# Side-chain replacements in a minibinder against a Muribaculaceae periplasmic heavy metal sensor

The surface covered by the binder lay mostly along the helices of a periplasmic heavy metal sensor from Muribaculaceae, where aromatic and aliphatic side chains sat among arginines, lysines and histidines. The binder was a helical miniprotein of 79 residues. All structures and binding effects described here were computed, and none was measured.

Target sequence, possibly one domain of the protein: MLAITATSIAGATDKGQRAKWFEEMRRYKSEYIAERLKLDDKQKAEFTPVYEQMDIEIGRLNHEMRQLERNIRKNGESVTETEYEKAAEAQFEMRAKEASIERTYFPKFKKILTPQQLYELKNAERDFNRNLMDKHRRIRGNKH

Starting binder: SLVEMLKKMNSKETVDVVLEDLMEEFDENGVEVDDEEKKKIKKELKELYKVYMKDAKKDIKKALMMFVITAFNVFLDEV

Here is the predicted structure of the unmutated complex.
Amino acid sequence: MLAITATSIAGATDKGQRAKWFEEMRRYKSEYIAERLKLDDKQKAEFTPVYEQMDIEIGRLNHEMRQLERNIRKNGESVTETEYEKAAEAQFEMRAKEASIERTYFPKFKKILTPQQLYELKNAERDFNRNLMDKHRRIRGNKH
Amino acid sequence: SLVEMLKKMNSKETVDVVLEDLMEEFDENGVEVDDEEKKKIKKELKELYKVYMKDAKKDIKKALMMFVITAFNVFLDEV
């Protein structure tokens, strides 16, 4: 769900440098997950590239959804009823598409992780995301 | 590397670099950000930096990396 890589589709040399930065961020996330799962060195070496690849695919999906939503906001009152309906359908399908990607990677994770580590993977991701949200909530003073 | 570059920079330089990268990402995605919104984003980046660097004593690399990751996830997701 919370993939880091939103924009690996950017091109050119300046975009190449930012792509490198996003790659470093993905590596940090995957290593955070690996540490939380207590992977040994062999597991970590095998896990991180697979996890990062999945993160890229989910990030691409998230990027597409954000582009669609921005287009709706940008066009404002000129957005047709059909465009709203198509955007809503995409929103409803988002979680299913994300889960589908994750399912295609499960066999690869199964080869690397113990069953207990496999079970804990979602908790490790949740812990990472909670860390981000706690810090963000703090700067906004936003309690709702 | 990103983190090694950031370690050599002060808070103002770090915020400015991250802000510029965010603006470039918005521009490439066709998102227009006016001066008022840019100022708002900059203020939030300064506050976010302080939150992460408050705990940086144990691991400055971790603090800087989490700052950058949070900044991009928050602002790219919200805009």

In the starting model, the binder's first two helices met target R18, W21 and F22. Its third helix lay against target K135, I139 and R140, and its fourth against target M25, Y28, F128 and L132. Each round applied replacements to the running best, initially this starting design.

## Round 1: V68R + D77E

Binder V68, in the fourth helix, rested on target M25, while binder D77 only grazed target R66. The binder bearing V68R + D77E was predicted to engage the target far less tightly than the running best did, and it was set aside.

The complex could not be modelled reliably, so there were no new contacts to read. A long, charged arginine may have suited the methionine poorly, but the two replacements were not separated.

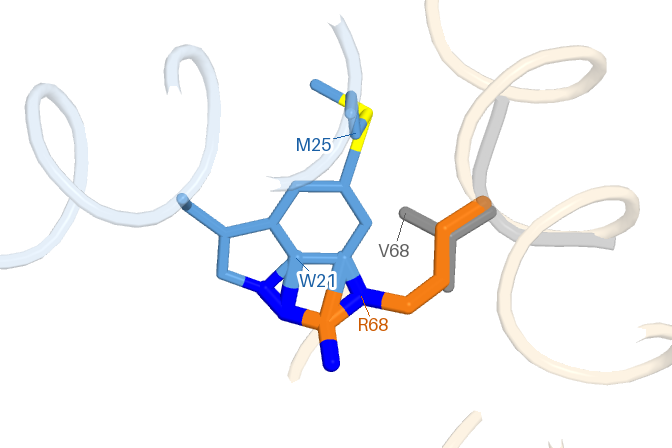
V68R near target W21 and M25, with the old side chain in gray, the new one in orange and target residues in blue. These views use one predicted model apiece and draw its polar contacts as dashes; the text follows the consensus of the predictions, so the two can differ.

## Round 2: V17I + E78F

Binder V17 lay against target W21. Binder E78 hydrogen-bonded to target H136 and formed a salt bridge with target R140. When V17I + E78F was introduced, the predicted binding was about the same, and the running best stood.

I17 kept the tryptophan contact, while F78 found no lasting partner. The glutamate's polar contacts were apparently dispensable, unless the isoleucine offset their loss.

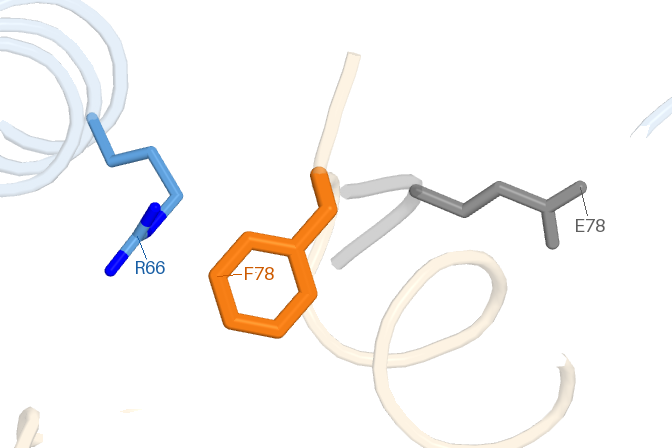
E78F near target R66, with the old binder laid onto the new pose.

## Round 3: D21F

Binder D21, in the second helix, sat against target R18 and W21. Following D21F, the complex showed improved predicted binding, and this design became the running best.

F21 kept both neighbors and also reached target F22. The ring probably gave this partly aromatic patch more surface to lean on, and it avoided holding a charged carboxylate beside the tryptophan.

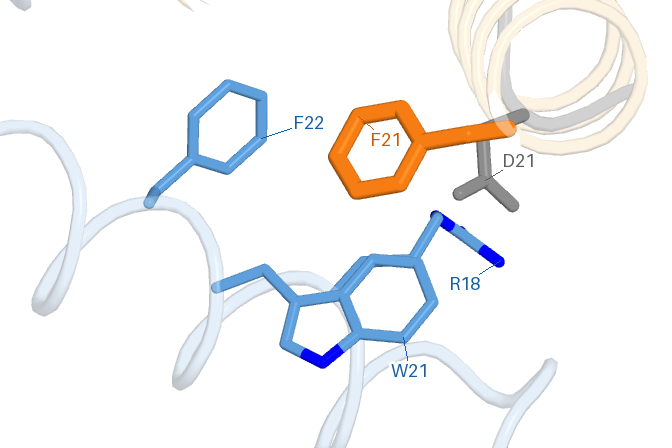
D21F with target R18, W21 and F22.

## Round 4: V18I + F21N

Binder V18 had no consistent contact with the target, and binder F21 touched target R18, W21 and F22. The binder bearing V18I + F21N was predicted to engage the target more tightly than the running best did. Both replacements were carried forward.

I18 just brushed target W21. N21 gave up target F22 but stayed against R18 and W21, and it added a hydrogen bond to the arginine. Elsewhere, binder E24 eased away from target R18, and binder I69 from target Y28. A neutral amide may have offered the arginine a partner without the cost of burying a charge, although I18 could have shared in the gain.

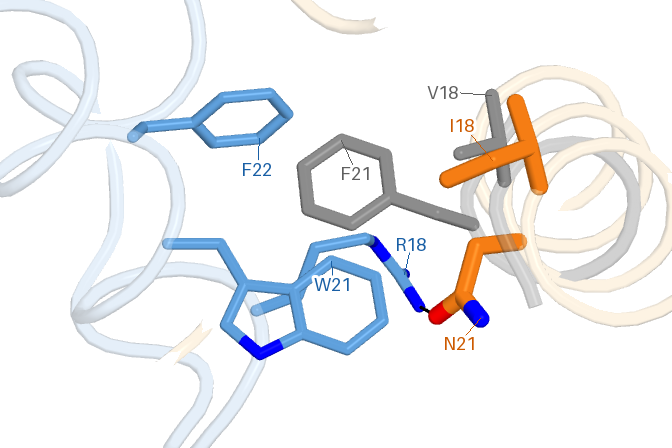
V18I + F21N with target R18, W21 and F22.

## Round 5: L48Q + N73E

Binder L48, in the third helix, leaned on target I139. Binder N73, in the fourth, touched target T5 and hydrogen-bonded to its backbone. When L48Q + N73E was introduced, the complex was predicted to be far weaker, and the pair was dropped.

No trustworthy binding geometry emerged. Glutamine made a hydrophobic contact polar, and glutamate placed a charge beside the target's largely nonpolar N-terminal loop. Either could have been responsible.

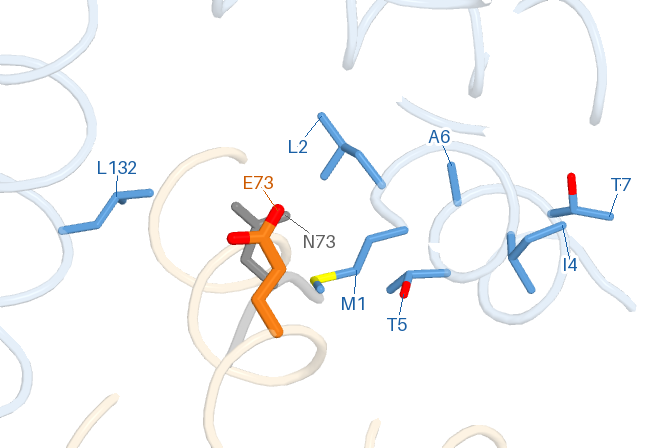
N73E near target L2, I4, T5 and L132.

## Round 6: L2A

Binder L2, in the first helix, lay on target W21 and made a backbone hydrogen bond with target E24. Following L2A, the complex showed severely impaired predicted binding, so the leucine stayed.

A2 retained both contacts. Binder I18 settled onto target W21 and binder I69 regained target Y28, while binder N21 lost its hydrogen bond to target R18. These shifts hardly explained so large a drop. A lone methyl group probably covered much less of the tryptophan than leucine had.

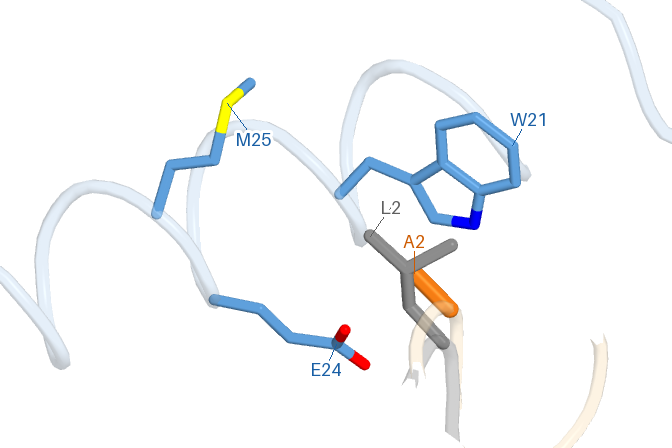
L2A with target W21, E24 and M25.

## Round 7: E47P + F75K

Binder E47, in the third helix, touched target I139, and binder F75, in the fourth, skimmed target R140. The binder bearing E47P + F75K was predicted to engage the target much less tightly than the running best did, and it was discarded.

Neither new residue held a contact with the target. Binder L48 and V74 gained target H136 and M133, respectively, but binder V17, V31 and Y52's neighboring helices fared differently: V17 lost target W21, V31 lost target R70, and V79 lost its backbone bond to target R73. Such scattered changes suggested a disturbed fold. Proline could have bent its helix, or lysine could have removed internal support provided by the phenylalanine.

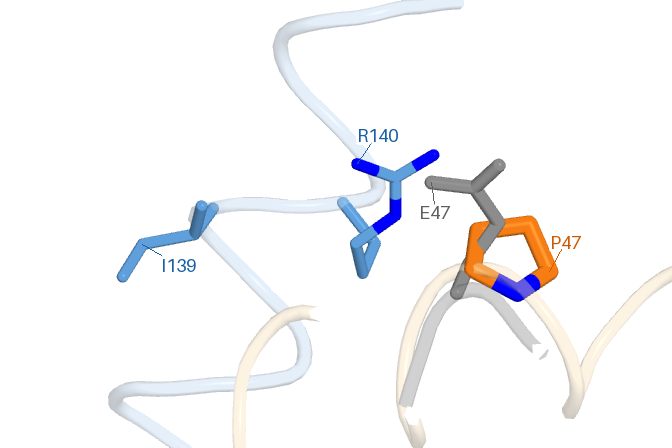
E47P near target I139 and R140.

## Round 8: F72Y

Binder F72, in the fourth helix, nestled against target F22 and M25. When F72Y was introduced, the modelled complex was weaker, and the running best was kept.

Y72 touched the same residues, but the hydrogen bond from binder N21 to target R18 disappeared. The added hydroxyl was probably a poor match for this nonpolar site.

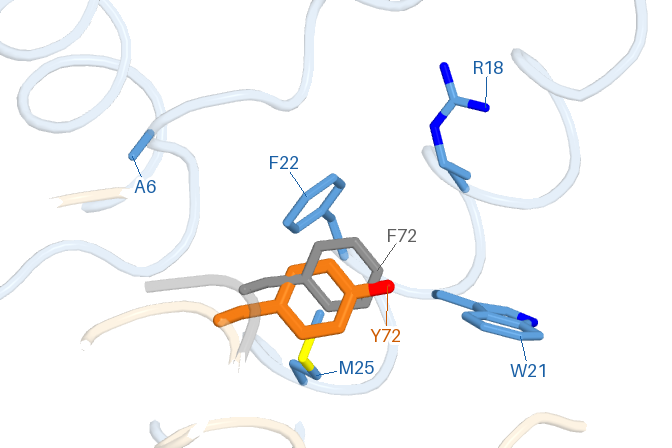
F72Y with target R18, W21, F22 and M25.

## Round 9: E47A + N73Y

Binder E47 touched target I139, and binder N73 bonded to the backbone of target T5. Following E47A + N73Y, the complex showed essentially unchanged predicted binding, and neither replacement was kept.

A47 still reached target I139. Y73 exchanged the hydrogen bond for contact with target L2, I4 and L132, and binder I69 regained target Y28. New hydrophobic contact may have balanced the lost bond, and position 47 seemed not to need its charge.

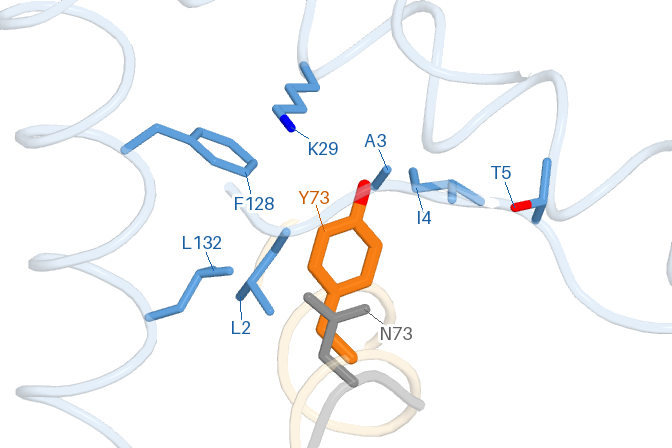
N73Y with target L2, I4, T5 and L132.

## Round 10: N73L + D77N

Binder N73 again started from its bond to target T5, while binder D77 formed a salt bridge with target R66 in the running best. The binder bearing N73L + D77N was predicted to engage the target about as tightly as the running best did, and it was not adopted.

L73 lay against target I4, and N77 held target R66 through a hydrogen bond. Binder E25 and N29 both picked up hydrogen bonds to target T7. As with tyrosine, an uncharged replacement at position 73 appeared able to find other partners along the loop.

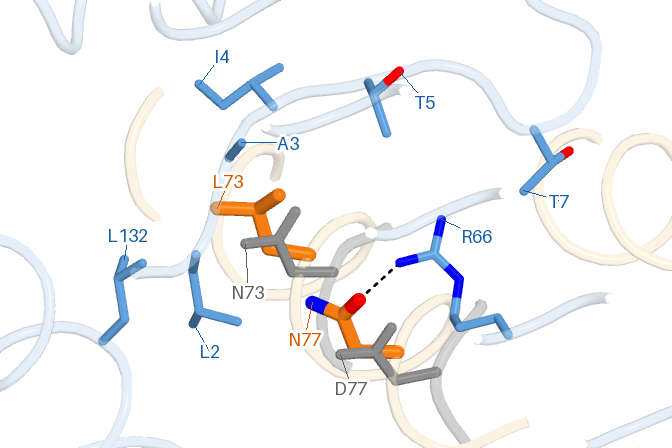
N73L + D77N with target I4, T5, T7 and R66.

## Round 11: M5R + E25G

Binder M5 rested on target W21. Binder E25 touched target R18 and F22 and formed a salt bridge with the arginine. When M5R + E25G was introduced, the modelled binding was hardly different, and the running best remained.

R5 only brushed target Q17 and W21, and G25 scarcely reached target R18. Binder N21 also lost its bond to that arginine, among other losses. Meanwhile, binder Y52 bonded to the backbone of target L132 and binder K61 met target Y28. These gains may have compensated, but the contacts gave no clear account of the tolerance.

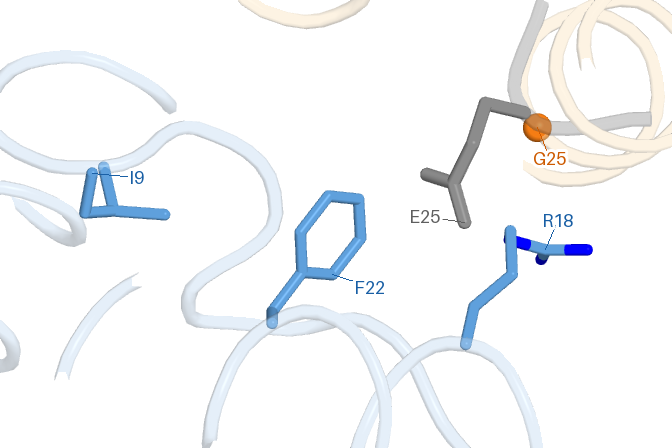
E25G near target I9, R18 and F22.

## Round 12: N21I

Binder N21 hydrogen-bonded to target R18 and lay against both R18 and W21. Following N21I, the complex showed impaired predicted binding, so asparagine was retained.

I21 touched target A12, R18 and W21 without the hydrogen bond, and the binder shifted. Its E20 and E24 met the target's N-terminal stretch, while its V17 left target W21 and its V79 left target R73. Since phenylalanine had improved on aspartate here, nonpolar character alone was an unlikely cause. The branched shape and the missing amide more plausibly acted together.

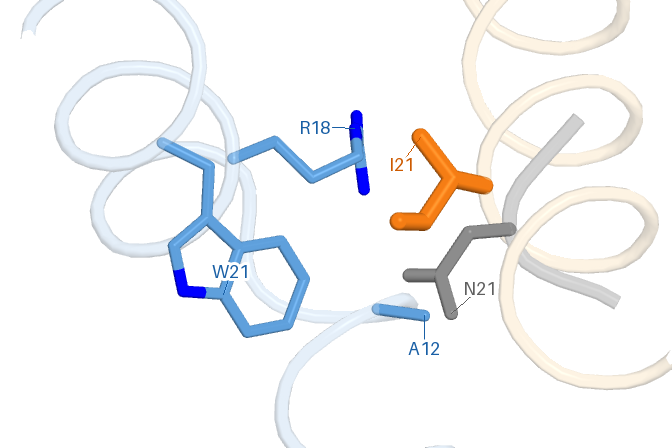
N21I with target A12, R18 and W21.

## Round 13: E28H

Binder E28, in the second helix, formed a salt bridge with target R18. The binder bearing E28H was predicted to engage the target roughly as tightly as the running best did, and the glutamate stayed.

H28 lay against target I9 instead, and binder K61 gained target Y28. With other binder side chains still near the arginine, this salt bridge was probably expendable.

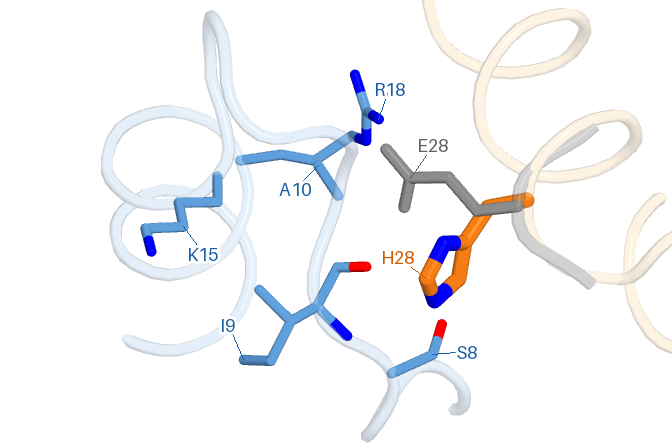
E28H near target I9, K15 and R18.

## Round 14: F72H

Binder F72 sat against target F22 and M25. When F72H was introduced, the complex was predicted to be weaker, and the replacement was rejected.

H72 kept both neighbors. Binder N21 and V79 lost their hydrogen bonds to target R18 and R73, respectively, despite gains by binder E24, L48 and Y52. Histidine and tyrosine both brought polar atoms into the site, which suggested a preference for a wholly nonpolar ring.

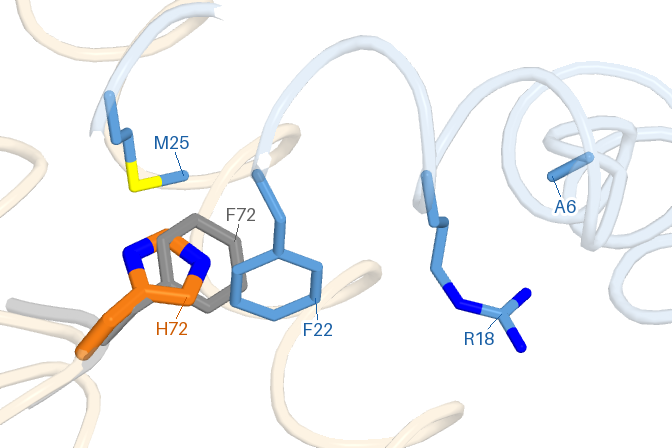
F72H with target R18, F22 and M25.

## Round 15: N21L + V51I

Binder N21 bonded to target R18 beside W21, and binder V51, in the third helix, touched target K135 and I139. Following N21L + V51I, the complex showed greatly impaired predicted binding, and the running best was unchanged.

L21 stayed against target R18 and W21 but could not form the side-chain hydrogen bond. I51 additionally reached target R138. Binder V17 lost target W21, as it had with I21, and binder E25 loosened from target R18. An aliphatic residue at position 21 again seemed a poorer fit than asparagine, though crowding by I51 could have contributed.

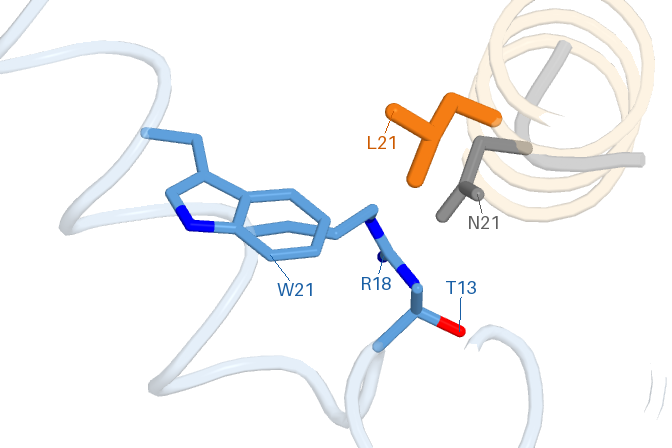
N21L with target T13, R18 and W21.

## Round 16: N29D + V79Y

Binder N29, in the second helix, made only glancing contact with target H63 and Q67. The binder's C-terminal V79 formed a backbone hydrogen bond with target R73. The binder bearing N29D + V79Y was predicted to engage the target more tightly than the running best did, and both replacements were kept.

D29 settled against target H63 and Q67, with a hydrogen bond to H63, a backbone bond with Q67 and a salt bridge to target R70. Y79 made backbone bonds with both target R70 and R73. Binder E25, L48 and I69 gained target T7, H136 and Y28, respectively. A carboxylate plausibly suited this basic patch, but its effect was not isolated from the tyrosine's.

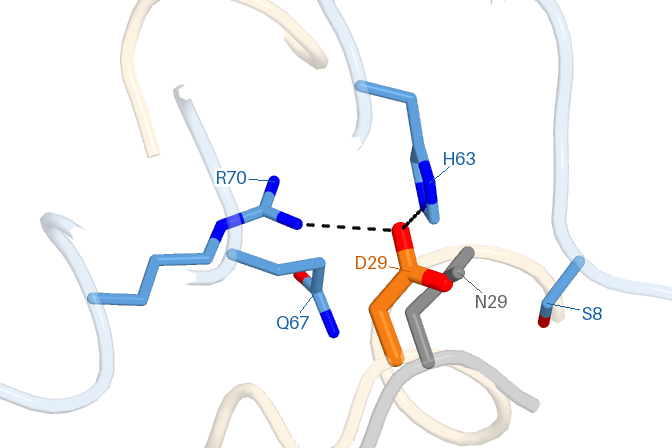
N29D with target H63, Q67 and R70.

## The final design

The best design overall carried V18I + D21N + N29D + V79Y. It was predicted to bind far better than the starting design, and its interface was modelled with confidence.

Final binder: SLVEMLKKMNSKETVDVILENLMEEFDEDGVEVDDEEKKKIKKELKELYKVYMKDAKKDIKKALMMFVITAFNVFLDEY

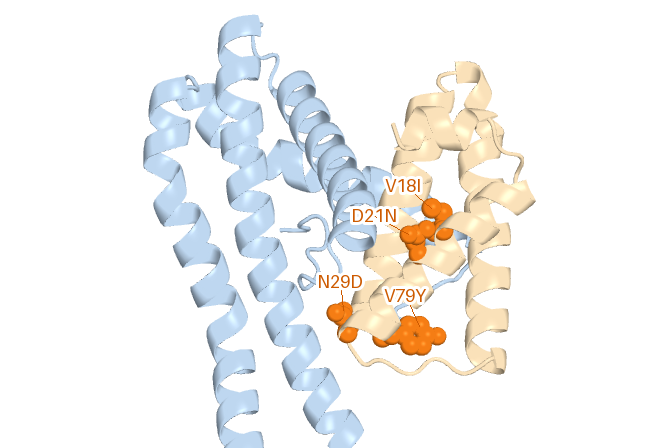
The whole final complex, with the target in pale blue, the binder in pale orange and the side chains that differ from the start as orange spheres.

## What the predictions favor on this target

The predictions favored substantial nonpolar side chains over target W21, F22 and M25. The clearest cases were leucine rather than alanine at binder position 2, and phenylalanine rather than tyrosine or histidine at position 72. Binder M65, M66, V68 and I69 extended this hydrophobic face across target M25, Y28, F128 and L132, while binder L48 and V51 covered target I139. None of those was tested alone.

Polar contacts appeared most useful at particular sites. At binder position 21, the predictions favored asparagine, kept alongside I18, as a neutral partner for target R18. At position 29 they favored aspartate facing target H63 and R70, in combination with Y79. Uncharged alternatives at position 73 were tolerated in the pairs tried, as was the loss of the salt bridge at position 28.

The predictions argued against isoleucine at binder position 21 and, less directly, leucine. They also warned against proline within a helix and against charged or polar groups at positions 48, 68, 73 and 75 of the kinds tried here, although those warnings came only from paired replacements.